Redesigning a minibinder against an SCP2 domain

The target is an SCP2 domain-containing protein from an unclassified member of the Acidobacteriota, and the sequence used here may be just one domain of it.

Target sequence: MTTEILSEAWAQAWSEALNGSESYRTAAAGWEGAVAVAVRGEPARGIEARAVLLDLWHGACRAARVAGPGDLETARFILTADAATWVELLRGGLDPVPAVMSGRLELTKGSVMSLLPHVAAAKELVAVGRSLPATLPPGWPAP

The starting design is a 64-residue minibinder: SEAEDDADFAEFERRIRRTGAVPAEQLEAILRFVRRKKPRLFEKNRERMRALYEEVKAREEARQ

Co-folded model of the target and the binder:
Amino acid sequence: MTTEILSEAWAQAWSEALNGSESYRTAAAGWEGAVAVAVRGEPARGIEARAVLLDLWHGACRAARVAGPGDLETARFILTADAATWVELLRGGLDPVPAVMSGRLELTKGSVMSLLPHVAAAKELVAVGRSLPATLPPGWPAP
Amino acid sequence: SEAEDDADFAEFERRIRRTGAVPAEQLEAILRFVRRKKPRLFEKNRERMRALYEEVKAREEARQ
């Protein structure tokens, strides 16, 4: 099923794929804490700010949804980027490690030092996201 | 804090040694980032970081 990036259906698809991935389960076995992924709004392009929460715990995704304010307060980490960067990350044109190191994928909540022990989990999280058939929300740049 | 940074780096070091998922090129980028953002942590651990990089690079070359 093809889902729109950052929709409820997309969040659910990502959660299901994560829970079905042995590679993710192994890489993320030690991870504790919810992660929100967020796009910056761009009013001139009609791009709405939005986020998805992934309730990640010991190699599983326990819940996933479009994030509300309470979810952003609960999240241990929030990773924020513009739409163009998300397209590059999810289509395989940009690796998450270089993206964070360059600031293109900004850690707007949480400590980057706290993420460093988990780079393998982060890479696998994105790899699973890339496997999802996805469509671009309105205004997002086409590849 | 410095104590949290030290603990996070020690865990990073352990995990990098256990896994081949992080190529030497990406490790180098991470270490340059640490040097820029956490210069005291970098200087305190300069020899450990060099040793870690060389270990990962040697492991990667042995696999090729």

The site on the target is mostly helical. Val97, Pro98, Met101, Val112, Met113, Leu116 and Val119 supply nonpolar surface, accompanied by Ser114 and Lys123, while loops contribute Asp95, Pro117 and His118. The binder meets this site mainly with its first two helices and the loop between them. All structures and outcomes here are computed predictions, and none has been verified by measurement.

Each step makes one change to the binder and is compared with the parent sequence, meaning the best design up to that point.

The first step is p.Gln26Glu in helix 2, where the glutamine hydrogen-bonds to the target's Asp95 and Lys123 and rests against Val97. The modelled interaction gets much stronger, and this design becomes the parent sequence. Glu26 keeps the Val97 contact and forms a salt bridge with Lys123, an attraction that probably outweighs the repulsion from nearby Asp95. Elsewhere, binder Arg15 gains a hydrogen bond to target His118, and binder Ala21 meets target Ala120.

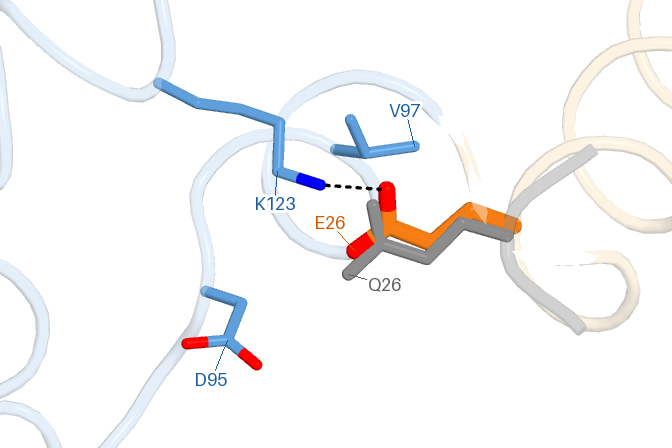
The binder change p.Gln26Glu, with the old side chain in gray, the new one in orange, and target Asp95, Val97 and Lys123 in blue. The close-ups each come from a single predicted structure, whose polar contacts are dashed; the discussion ignores those that don't recur across predictions.

Next, p.Glu26Ile replaces that glutamate, which lies against target Val97 and pairs with Lys123. The design ranks far lower and is set aside. The binder can no longer be placed reliably, so there are no new contacts to interpret, but isoleucine's inability to form a salt bridge is a likely cause.

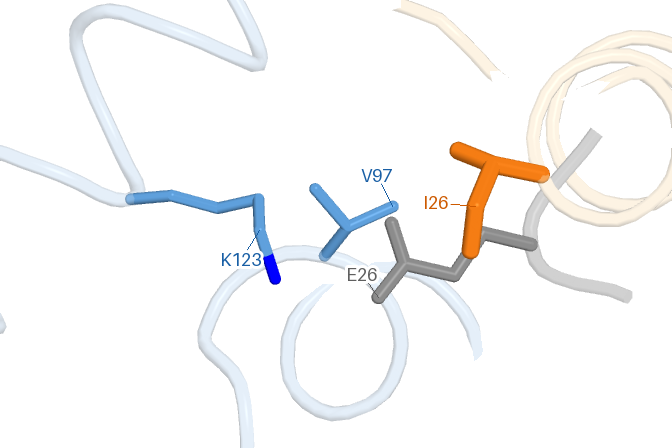
The change p.Glu26Ile beside target Val97 and Lys123.

In helix 1, p.Arg15Gln changes a residue that leans on target Pro117 and hydrogen-bonds both to its backbone and to His118. This is predicted to diminish binding greatly, so arginine stays. Glutamine still touches Pro117 but makes neither hydrogen bond, perhaps because it lacks arginine's reach. Binder Val34 gains contact with target Met113, while binder Ala21 leaves target Ala120.

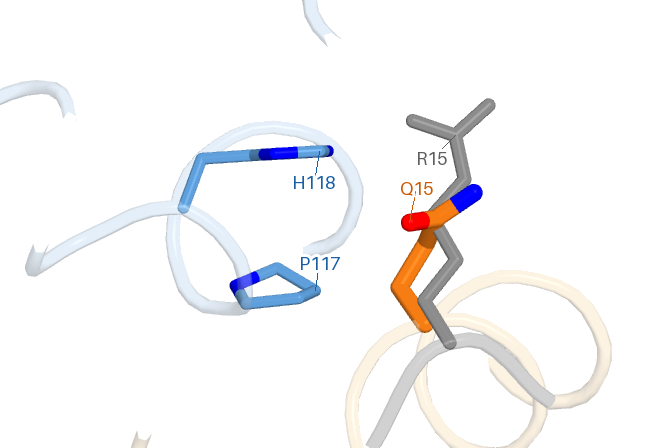
The change p.Arg15Gln near target Pro117 and His118, with the old binder superimposed on the new pose.

The change p.Phe12Val, also in helix 1, concerns a ring that sits against the target's Leu116 and Pro117. It is expected to hurt considerably and is not kept. Valine touches the same residues but presumably covers less of their surface. Hydrogen bonds also disappear between binder Asp8 and the target's Ser114 backbone, and between the binder's Ala21 backbone and target Lys123.

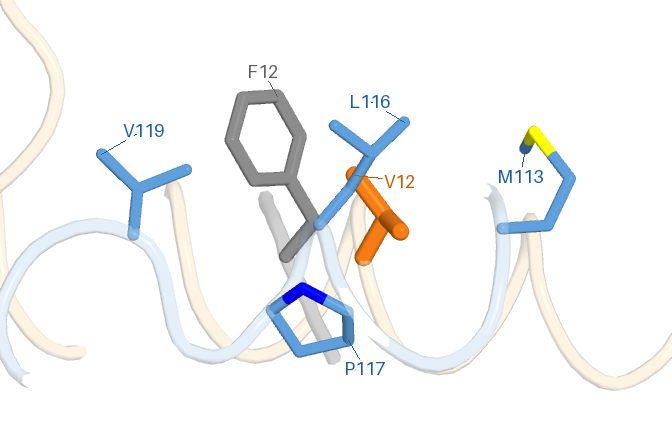
The change p.Phe12Val among target Met113, Leu116, Pro117 and Val119.

With p.Phe12Tyr, the same ring on target Leu116 and Pro117 acquires a hydroxyl group. The design ranks lower, leaving phenylalanine in place. Tyrosine preserves those contacts, but binder Arg15 loses its bond to target His118, and binder Ala21 parts from target Ala120 and Lys123. The polar tip may be awkward to accommodate on this nonpolar patch.

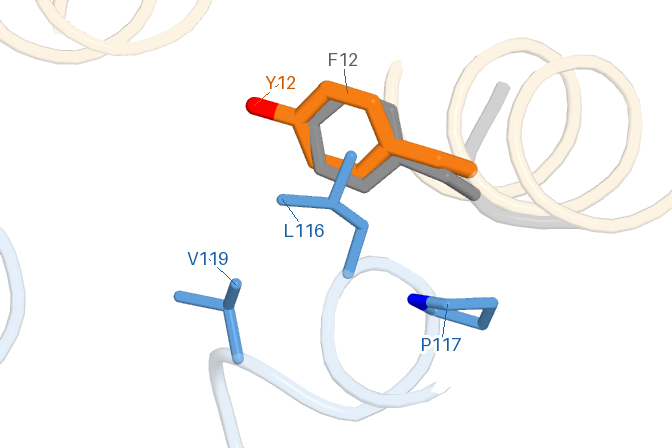
The change p.Phe12Tyr with target Leu116, Pro117 and Val119.

In helix 2, p.Val34Leu enlarges a residue that only grazes target Met113 and Leu116. The ranking is essentially unchanged, and the parent sequence stands. Leucine does settle against both residues, and binder Asp5 also reaches Met113. Additional contact, then, does not automatically mean stronger predicted binding.

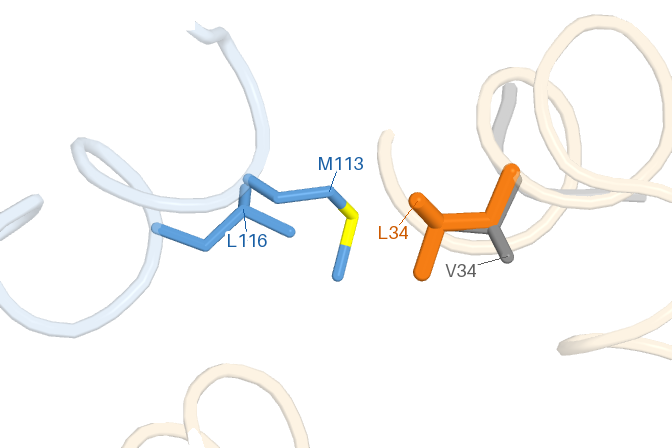
The change p.Val34Leu next to target Met113 and Leu116.

One helical turn away, p.Ile30Met alters a side chain nestled among target Val97, Met101 and Leu116. The modelled interaction gets much weaker, and the change is dropped. Methionine keeps Leu116 and reaches Val119 but leaves Val97 and Met101, while binder Arg15 loses its hydrogen bonds to the target. Branched isoleucine seems to fit this patch in a way that a longer, flexible chain does not, although both are hydrophobic.

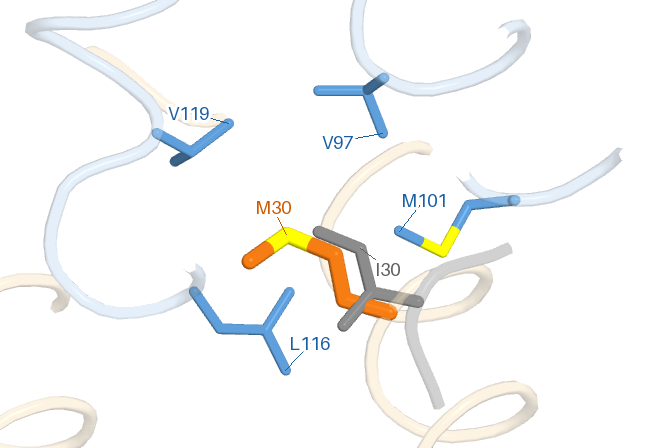
The change p.Ile30Met amid target Val97, Met101, Leu116 and Val119.

In the loop between helices 1 and 2, p.Val22Met lengthens a residue in contact with target Val119. Predicted binding stays about the same, so valine is retained. Methionine also touches Val119. Helix 1 gains contacts with target Met113 and Ser114, while binder Arg15 and Ala21 give up others, and these shifts may simply cancel.

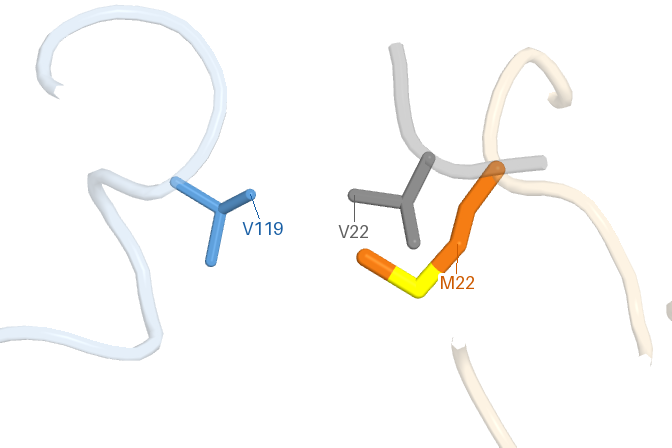
The change p.Val22Met beside target Val119.

The change p.Arg15Glu reverses the charge of the residue that hydrogen-bonds to the target's Pro117 backbone and His118. It is expected to hurt and is not carried forward. Glutamate rests on Pro117 but cannot donate a hydrogen bond as arginine does, which probably contributes. Binder Arg18 finds new bonds to the backbone of target Thr26 and Ala27, while binder Arg36 loses its bond to the backbone of target Met101.

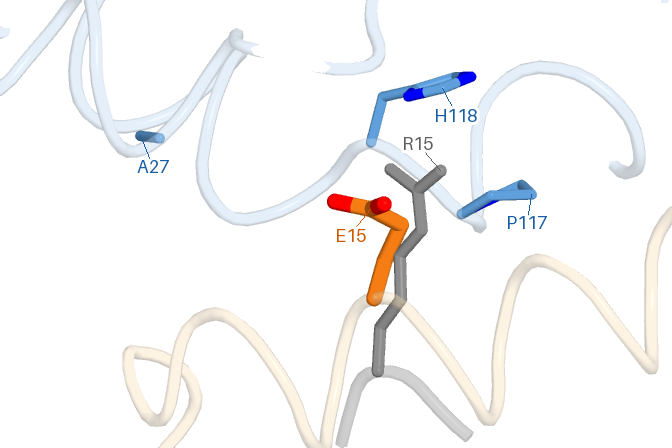
The change p.Arg15Glu with target Ala27, Pro117 and His118.

Next, p.Ile30Gln puts an amide where isoleucine contacts target Val97, Met101 and Leu116. This design ranks far below the parent sequence and is discarded. No dependable bound arrangement emerges. A plausible reading is that glutamine lacks isoleucine's shape and also brings a polar group among side chains that offer it no good hydrogen-bond partner.

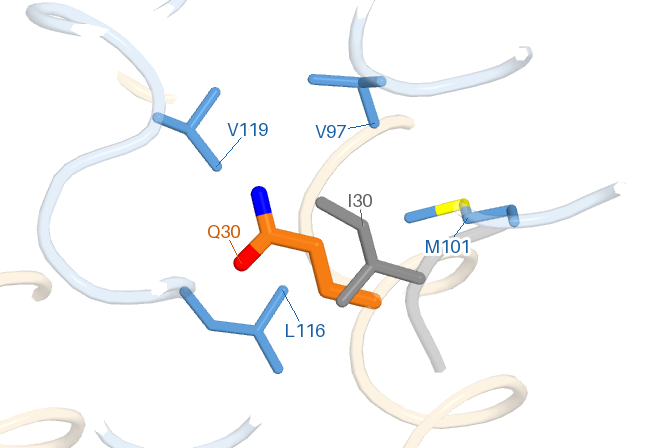
The change p.Ile30Gln near target Val97, Met101, Leu116 and Val119.

Early in helix 1, p.Asp8Thr replaces a residue that touches target Met113 and Ser114 and hydrogen-bonds to the Ser114 backbone. The modelled interaction gets weaker, so aspartate remains. Threonine contacts Met113 and Pro117 but no longer Ser114, and binder Arg15 loses its bond to target His118. A side chain that branches so near the backbone may be poorly shaped to reach Ser114.

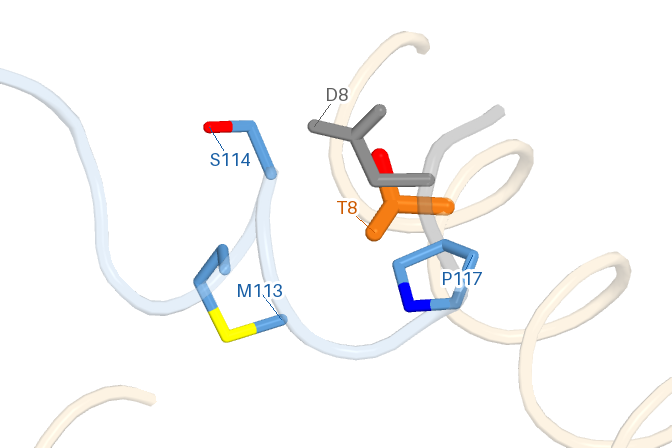
The change p.Asp8Thr alongside target Met113, Ser114 and Pro117.

With p.Arg15Ala, the long side chain engaging target Pro117 and His118 shrinks to a methyl group. This is predicted to diminish binding and is not adopted. Alanine still touches Pro117, and neighbouring helix 1 contacts rearrange. Like glutamine and glutamate, it lacks arginine's hydrogen bonds, suggesting a shared cause. The contacts do not explain why glutamine fares worst.

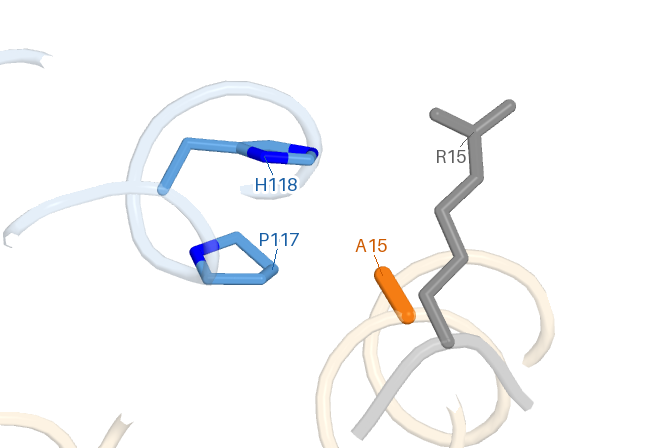
The change p.Arg15Ala by target Pro117 and His118, with the old binder overlaid on the new pose.

The change p.Glu26Phe places a ring where glutamate touches target Val97 and pairs with Lys123, close to Asp95. It ranks much lower, and glutamate is kept. Phenylalanine lies against Asp95, Val97, Pro98 and Lys123, yet this broader contact apparently cannot replace the salt bridge. The links from binder Arg15 to target His118 and from binder Ala21 to target Ala120 also vanish.

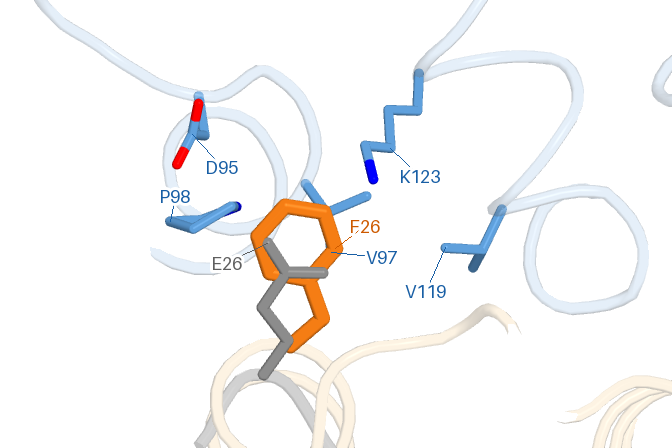
The change p.Glu26Phe among target Asp95, Val97, Pro98, Val119 and Lys123.

Back in the loop, p.Val22Phe places a ring where valine meets target Val119. This is predicted to boost binding, and Phe22 joins Glu26 in the parent sequence. Its partner is still Val119, and binder Ala21 actually loses its contacts with target Ala120 and Lys123. The contacts alone do not account for the gain, though a broad, rigid ring may cover Val119 better than either valine or methionine.

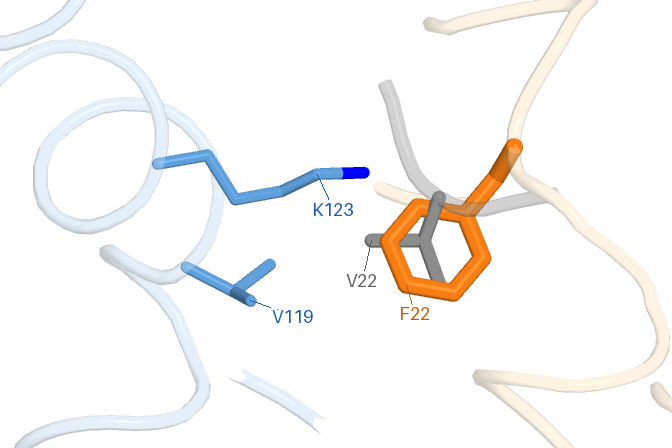
The change p.Val22Phe with target Val119 and Lys123.

In helix 2, p.Phe33Val exchanges a residue that spans target Met101 and Val112. The modelled interaction becomes far weaker, so phenylalanine stays. Valine holds on to Met101 but loses Val112, suggesting that this position needs a side chain large enough to bridge them.

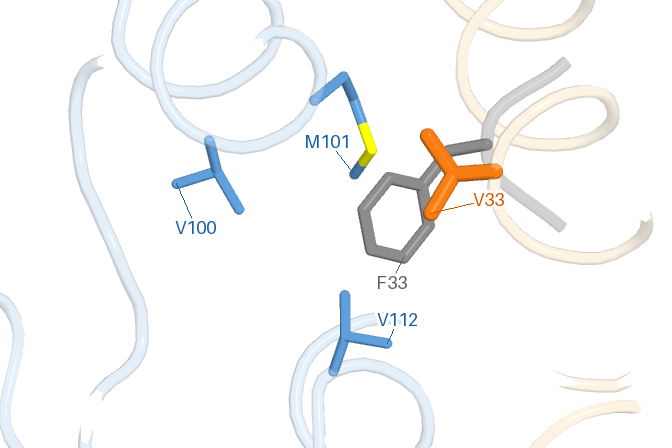
The change p.Phe33Val near target Val100, Met101 and Val112.

With p.Glu26Met, a flexible, neutral chain replaces the glutamate that engages target Val97 and Lys123. This is expected to hurt badly and is left behind. Methionine merely brushes target Val119, and helix 1 contacts shift as well. Isoleucine, phenylalanine and methionine differ in shape, yet all rank far below glutamate, as does the original glutamine. That pattern points to charge as the important property.

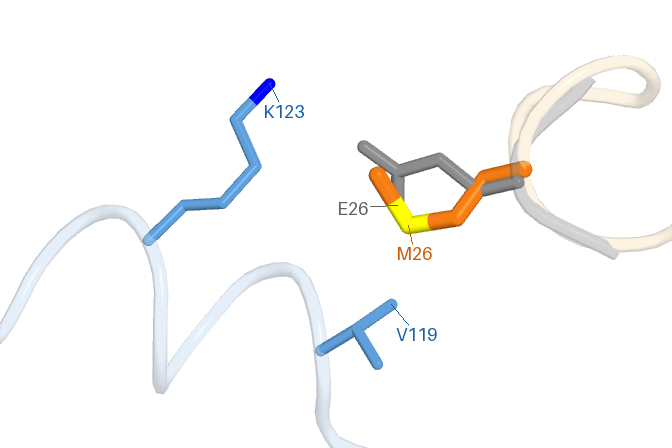
The change p.Glu26Met beside target Val119 and Lys123, with the old binder aligned to the new pose.

The change p.Phe12Leu substitutes an aliphatic side chain for the ring on target Leu116 and Pro117. Predicted binding falls sharply, and the parent sequence is unchanged. Leucine contacts the same residues, while binder Ile30 slips off target Met101. Together with valine and tyrosine, this suggests that phenylalanine's particular size and flat, nonpolar shape matter.

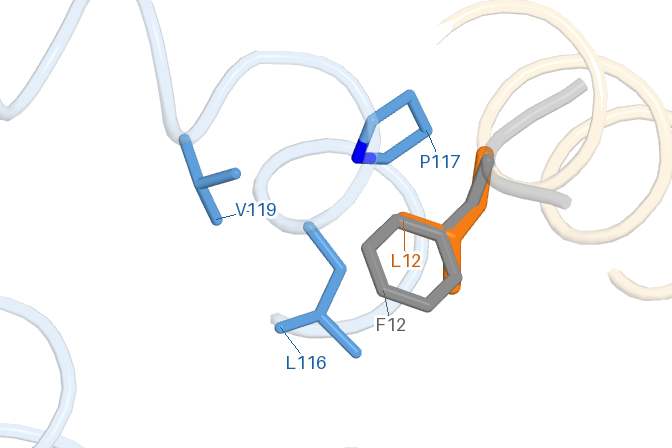
The change p.Phe12Leu against target Leu116, Pro117 and Val119.

The change p.Asp8Asn neutralizes the aspartate that lies against target Met113 and Ser114 and bonds to the Ser114 backbone. It is expected to help and is kept. Asparagine touches Met113, Ser114 and now Pro117, although the backbone hydrogen bond is gone and binder Phe12 leaves Pro117. Threonine also removes the charge and reaches Pro117, so asparagine's advantage may lie in doing so while staying against Ser114.

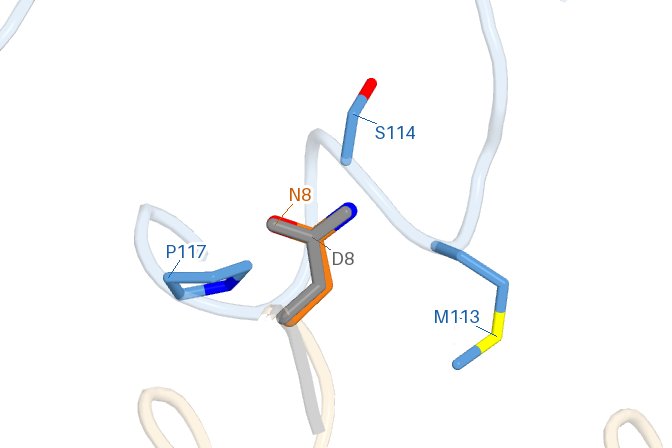
The change p.Asp8Asn with target Met113, Ser114 and Pro117.

The best design overall is therefore p.Asp8Asn + p.Val22Phe + p.Gln26Glu. It ranks far higher than the starting design, and its interface is predicted with confidence.

Final sequence: SEAEDDANFAEFERRIRRTGAFPAEELEAILRFVRRKKPRLFEKNRERMRALYEEVKAREEARQ

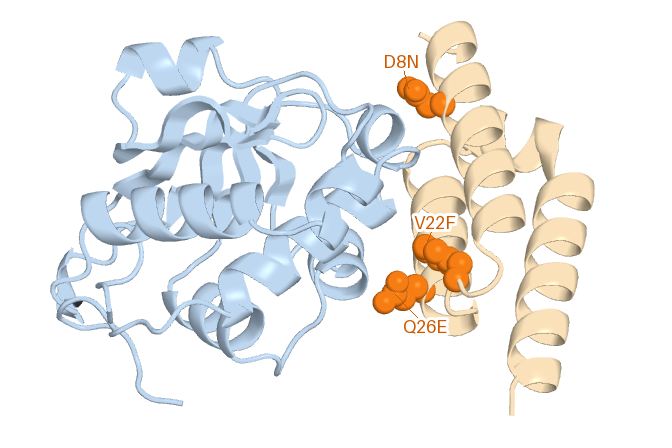
The whole final complex, with the target in pale blue, the binder in pale orange, and the side chains of binder Asn8, Phe22 and Glu26 as orange spheres.

Against this target, the predictions favor a closely fitted hydrophobic centre. Binder Phe12 covers target Leu116 and Val119, binder Ile30 sits among target Val97, Met101 and Leu116, and binder Phe33 bridges target Met101 and Val112. An aromatic ring at binder position 22 is also preferred against target Val119, whereas position 34 accepts valine or leucine about equally.

Around that centre, the predictions favor specific polar side chains on the binder: glutamate at 26 to pair with target Lys123, arginine at 15 to hydrogen-bond to the target's Pro117 backbone, and asparagine at 8 to lie along target Met113, Ser114 and Pro117. They argue against neutral residues at 26, replacing the arginine at 15, threonine at 8, smaller side chains at 12 or 33, a hydroxyl on the ring at 12, and flexible or polar substitutes at 30. Matching shape and charge is expected to do more for binding than simply touching more of the target.